# Tuning a minibinder against a Deinococcus DUF7669 protein

The target is a DUF7669 domain-containing protein from Deinococcus sedimenti, possibly just one domain of it. The site is a mostly helical face, bordered by strands and loops, where arginines and lysines surround exposed methionine, tyrosine and leucine side chains.

Target sequence: MMHSHTLILEVMLALHAAGEVPFRASDVYRVLQQRSAPYKEMSVRTSIYSQTLTLKGGELIALQRIGRGTYQVADPDAAHAALQAAQQSG

The starting binder has 68 residues: SVEEDLRESFDDDGLESLRREIRTQPREAADHINALAAIIRRKEGEEAAREARDFFARLAAEVRRAAQ

All structures here are computed, and every verdict on binding comes from a prediction about the interface, not from a measurement.

## The serine in helix 1

The first design carries S9D. Binder Ser9 rests against target Tyr49 and hydrogen bonds to Arg65 and, through backbone, Tyr71. The predicted effect on binding is strongly detrimental, and no reliable pose emerges. Despite the nearby arginine, this spot may be too enclosed for a carboxylate.

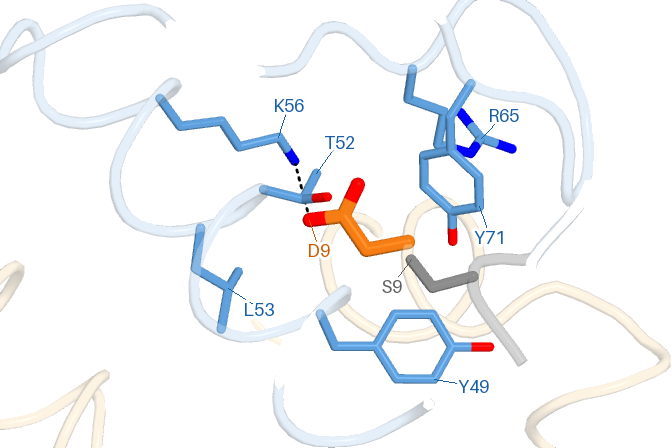
S9D near target Tyr49, Arg65 and Tyr71, with the old side chain gray, the new one orange and target residues blue. Here and below, any dashes link polar atoms that lie close in one sampled model; a bond that most other predictions lack is treated as absent in the text.

S9Q replaces the same serine with a longer, neutral residue. We'd expect weaker binding than the starting design's. The glutamine reaches target Thr52 and Leu53 but gives up the Arg65 hydrogen bond, and binder Leu6 and Leu36 lose Tyr49. The extra length probably disturbs packing around that ring.

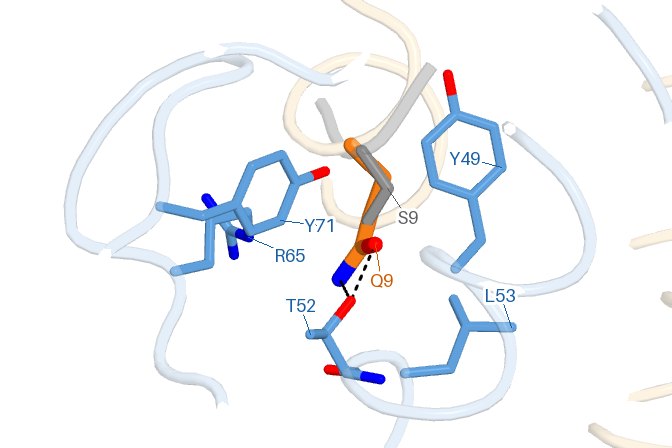
S9Q with target Tyr49, Thr52, Leu53, Arg65 and Tyr71.

## Along the target's helical face

E21K/E28I/I39V/K43F changes binder residues that touch target Met42, Lys40, Leu53 and Thr54, respectively. This pushes predicted binding sharply downward, leaving no dependable pose. Losing the Lys40 salt bridge may contribute, but the mutations can't be separated.

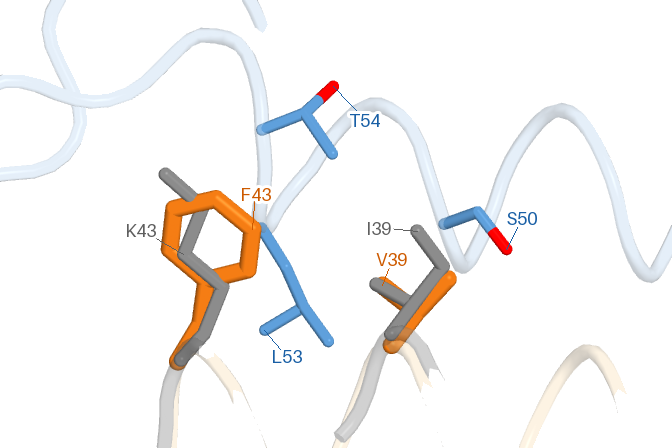
I39V and K43F beside target Ser50, Leu53 and Thr54.

L36H swaps a binder leucine lying against target Thr46 and Tyr49. The modelled effect is unfavorable, with the placement uncertain. A rigid, polar ring is plausibly a poor fit for this greasy contact.

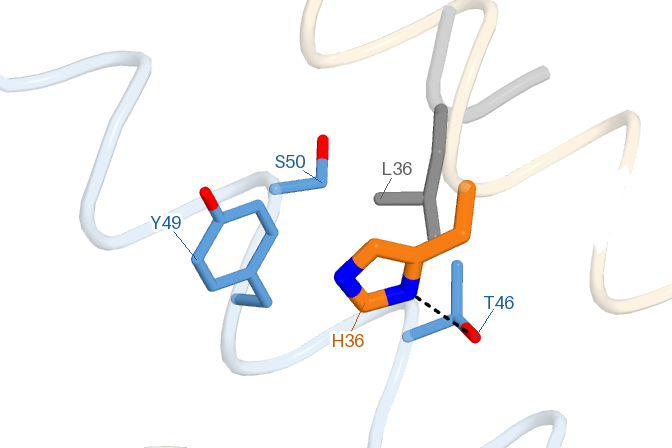
L36H with target Thr46, Tyr49 and Ser50.

## Helix 1 and the loops

Next is R7Y/S9Y/D11S/Q25H. Besides Ser9, it replaces binder Arg7, which grazes target Arg68; Asp11, which pairs with Arg24 and Arg45; and Gln25, which hydrogen bonds to Lys40. We'd expect much weaker binding, and the model finds no convincing complex. Bulk at position 9 is one suspect, given the glutamine result.

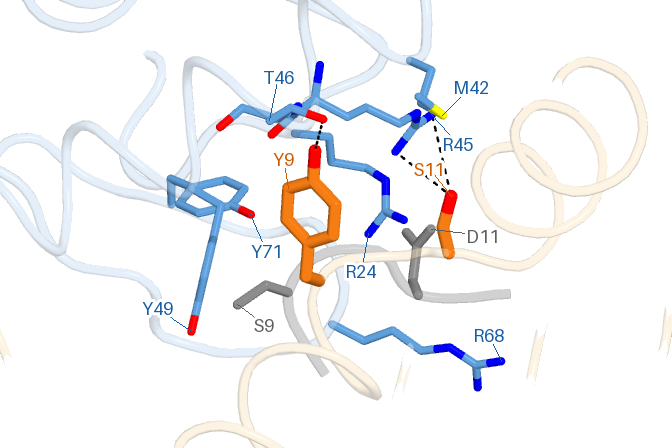
S9Y and D11S among target Arg24, Arg45, Tyr49, Arg68 and Tyr71.

L6H/D11V/Q25M/I39K revisits binder Asp11 and Gln25, along with Leu6 on target Tyr49 and Ile39 on Leu53. Predicted binding drops steeply, without a trustworthy pose. Two hydrophobic contacts turn polar while two polar ones turn hydrophobic, and any of these could be responsible.

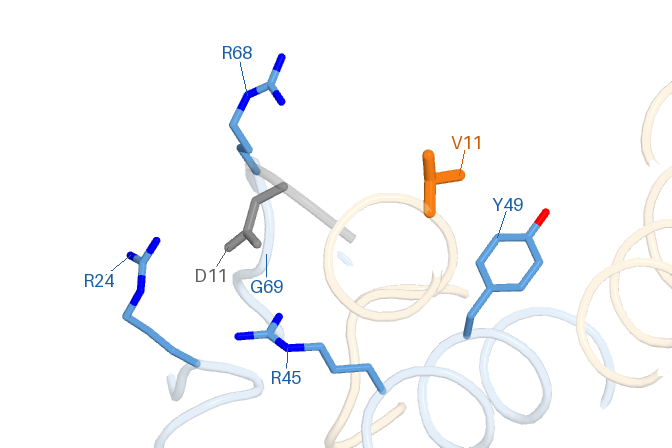
D11V laid onto the earlier design's pose, near target Arg24, Arg45 and Arg68.

## Helix 2 beside target Met42

S17V alters a binder serine that only brushes target Glu41 and Met42. The computed effect is favorable, making this the best design so far. Valine settles against both residues, although binder Lys43 loses Thr54. A compact nonpolar group likely fills space that serine leaves open.

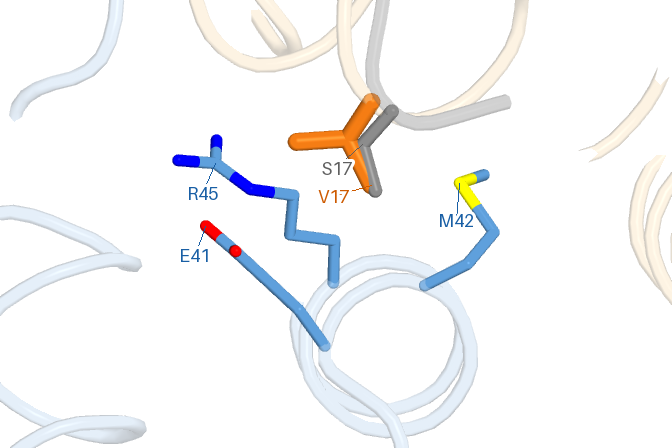
S17V with target Glu41, Met42 and Arg45.

V17Y puts an aromatic ring in place of that valine, against target Glu41 and Met42. We'd expect far weaker binding than with valine. No reliable pose results, so overcrowding is only a guess.

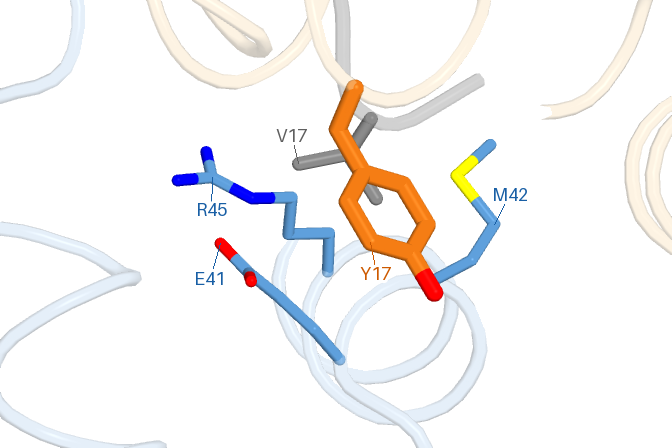
V17Y with target Glu41, Met42 and Arg45.

V17E gives the same contact an acid. Basically, this moves predicted binding nowhere, and valine stays. Glutamate still packs against target Glu41 and Met42, while binder Phe10 regains a backbone hydrogen bond to Arg45 and Lys43 regains Thr54. These may offset repulsion from Glu41, and filling the space seems to matter more than charge.

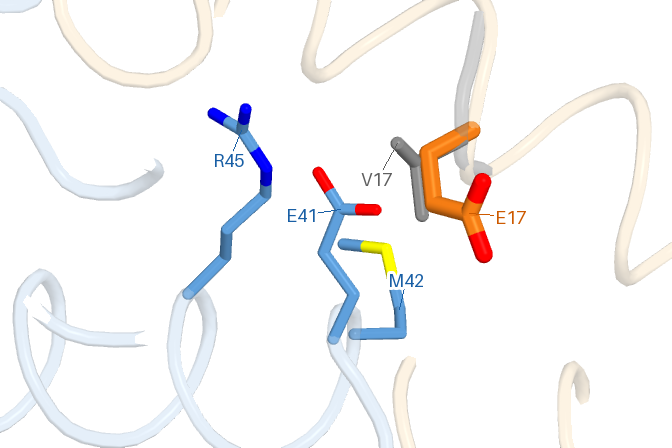
V17E with target Glu41, Met42 and Arg45.

## Helix 3 and the arginine patch

L6H/D31F/H32V/A35N again replaces binder Leu6 on target Tyr49. In helix 3, Asp31 has no lasting contact, His32 touches target Met42 and hydrogen bonds to Ser43, and Ala35 skims Thr46. The predicted effect is severely detrimental, with no credible pose. Losing either Leu6 or His32 might explain it.

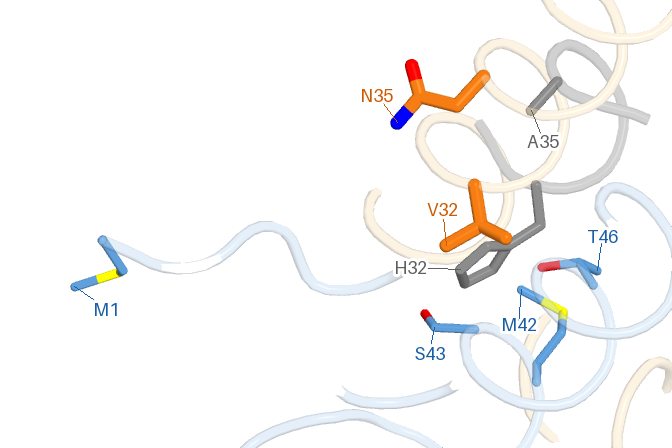
H32V and A35N near target Met1, Met42, Ser43 and Thr46.

D11A/A35Y changes that alanine together with binder Asp11, which currently pairs with target Arg24 and lies against Arg68 and Gly69. We'd expect stronger binding than the best design so far, and both mutations carry forward. Tyr35 hydrogen bonds to target His5 and packs against Thr46 and Ser50. Ala11 keeps touching Arg68, while binder Asp13 picks up salt bridges to Arg24 and Arg45. Added surface and a substitute acid could both help; neither mutation is tested alone.

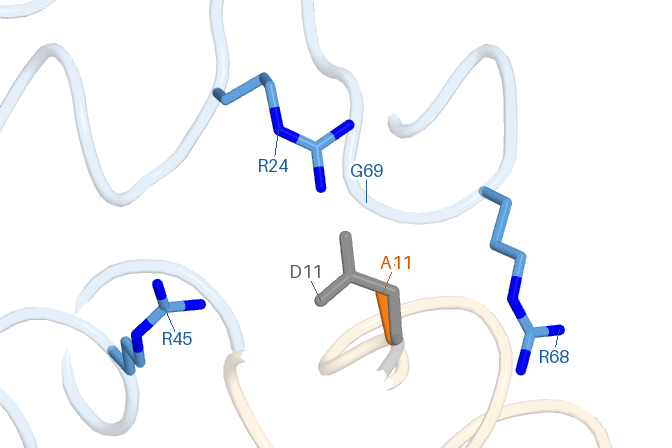
D11A with target Arg24, Arg45, Arg68 and Gly69.

## Around target Tyr49

F10W enlarges the binder ring nestled among target Met42, Arg45 and Tyr49. This pushes predicted binding far downward. Tryptophan keeps Met42 and hydrogen bonds to the Arg45 backbone, but loses Tyr49, and binder Tyr35 loses its bond to His5. The larger ring probably shifts the binder, at a cost that small gains elsewhere don't repay.

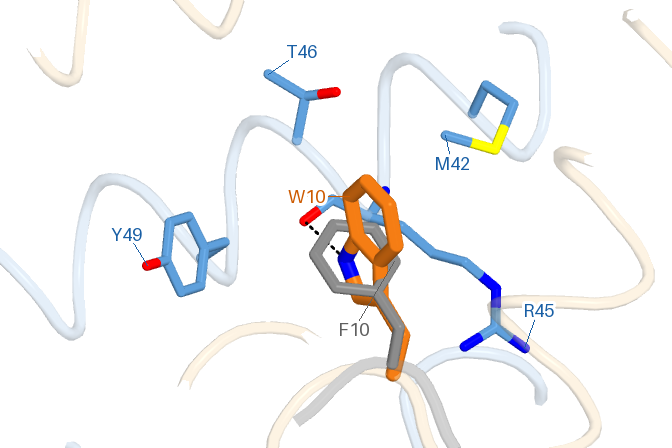
F10W among target Met42, Arg45, Thr46 and Tyr49.

L6V/R7Y changes binder Leu6, on target Tyr49, and Arg7, at the fringe of Arg68. The modelled effect is heavily detrimental, and the pose is unresolved. Valine may be too short and is less comfortable in a helix, though the tyrosine could also be at fault.

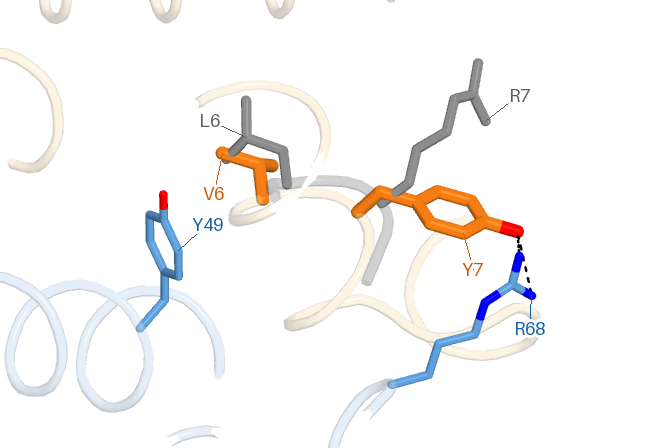
L6V and R7Y beside target Tyr49 and Arg68.

In D5M/L6K/E8Y/K43L, binder Asp5 grazes target Tyr49, Leu6 packs against it, Glu8 pairs with Arg65 and Arg68, and Lys43 lies on Leu53 and Thr54. We'd expect much weaker binding, with no dependable complex. Removing two acids and adding a lysine near the target's arginines is plausibly a bad trade.

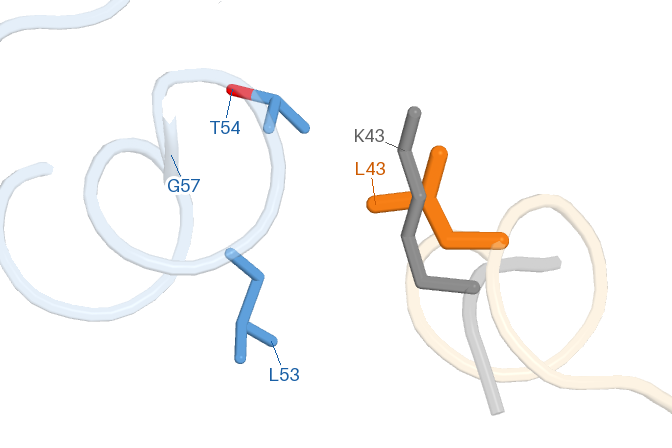
K43L with target Leu53, Thr54 and Gly57.

## The strand edge and neighboring helices

E8I/S9K/L18Y/I39T replaces binder Glu8 and Ser9, both engaging target Arg65, plus Leu18 on Met42 and Ile39, now on Ser50. Predicted binding falls sharply, and no firm pose appears. A long, positive residue at position 9 looks unsuitable, but it isn't isolated here.

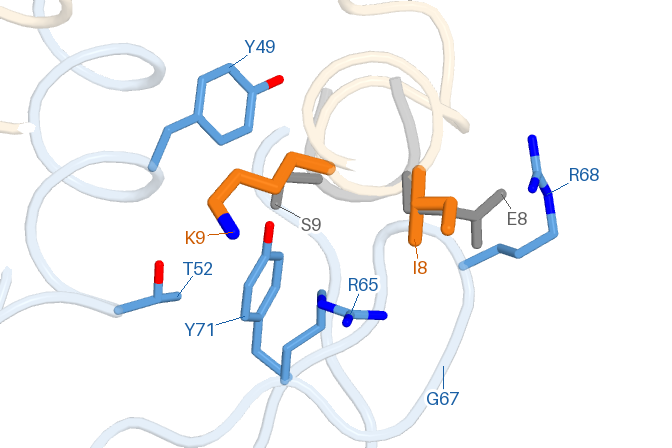
E8I and S9K near target Tyr49, Arg65, Arg68 and Tyr71.

E8D/D13E/L36M/K43Q changes binder Glu8 (paired with target Arg65 and Arg68), Asp13 (Arg24 and Arg45), Leu36 (on Thr46 and Tyr49) and Lys43 (on Leu53 and Thr54). The computed effect is favorable, and this becomes the best design so far. Asp8 keeps the Arg65 salt bridge and a backbone bond to Gly69, while Glu13 pairs with and packs against Arg45, despite nearing Glu41. Met36 and Gln43 retain their predecessors' partners, and binder Ile39 gains Thr54. Better fit or less positive charge may help, but the contacts don't single out a cause.

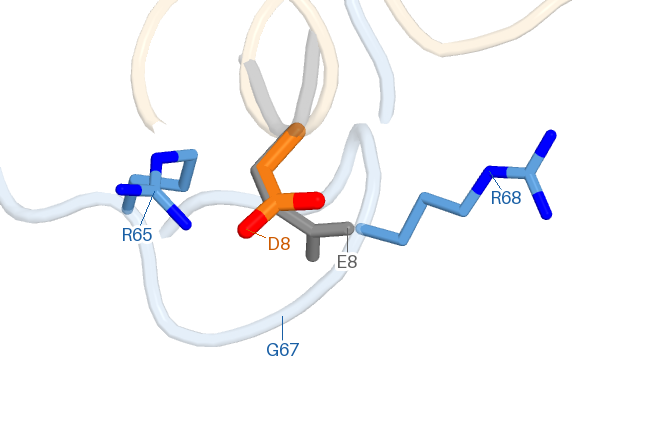
E8D with target Arg65, Gly67 and Arg68.

L6E puts an acid where binder Leu6 meets target Tyr49. We'd expect far weaker binding than the best design so far, and no reliable pose forms. This single mutation suggests the ring needs nonpolar cover, consistent with the other replacements of Leu6.

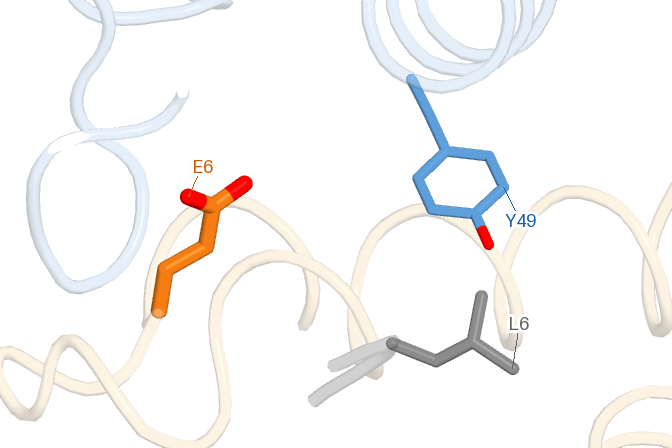
L6E laid onto the earlier design's pose, beside target Tyr49.

G14K adds a long side chain where binder Gly14 just skirts target Arg45. This drives predicted binding steeply downward, with the placement uncertain. Crowding and repulsion from the arginine are both plausible.

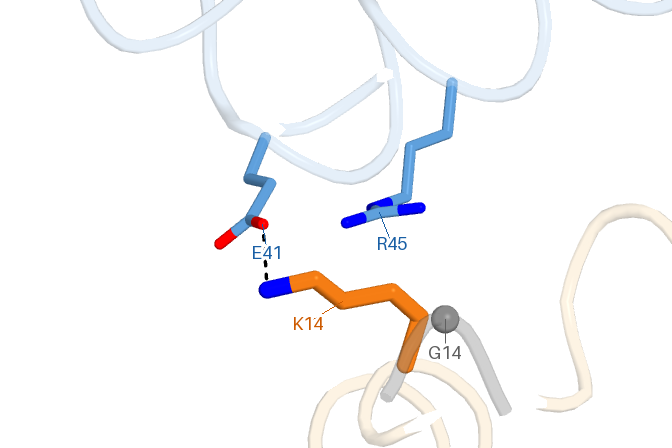
G14K with target Glu41 and Arg45.

## The whole interface

The best design overall carries E8D/D11A/D13E/S17V/A35Y/L36M/K43Q. It has a confidently modelled interface and is predicted to bind far better than the start.

Its sequence: SVEEDLRDSFADEGLEVLRREIRTQPREAADHINYMAAIIRRQEGEEAAREARDFFARLAAEVRRAAQ

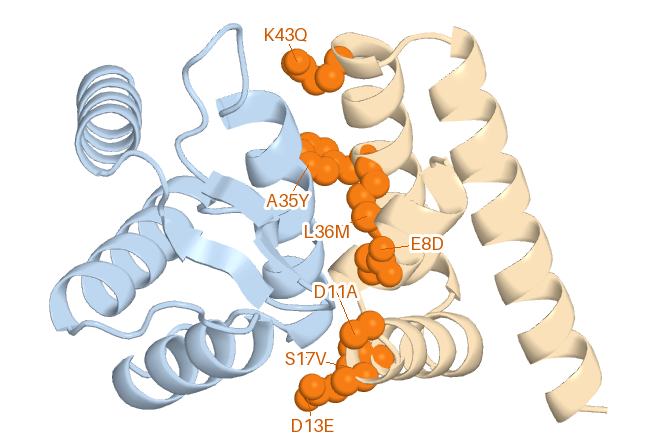
The final complex, target pale blue and binder pale orange, with side chains that differ from the start as orange spheres.

The predictions favor close-fitting hydrophobic cover for target Tyr49 and Met42: leucine at binder position 6, phenylalanine at 10, leucine or methionine at 36, and valine at 17, where glutamate does about as well. Positions 9 and 14 appear to prefer staying small, as serine and glycine.

Around that core, the favored design sets acids at binder positions 5, 8, 12, 13 and 28 against target Arg65, Arg68, Arg45 and Lys40. Binder His32 and Tyr35 combine packing with hydrogen bonds to target Ser43 and His5, while Ile39 and Gln43 cover Leu53 and Thr54. These preferences are less certain, since none is tested alone.

The predictions argue against charge at binder positions 6 and 9, extra length at 9, larger rings at 10, tyrosine at 17, histidine at 36 and lysine at 14.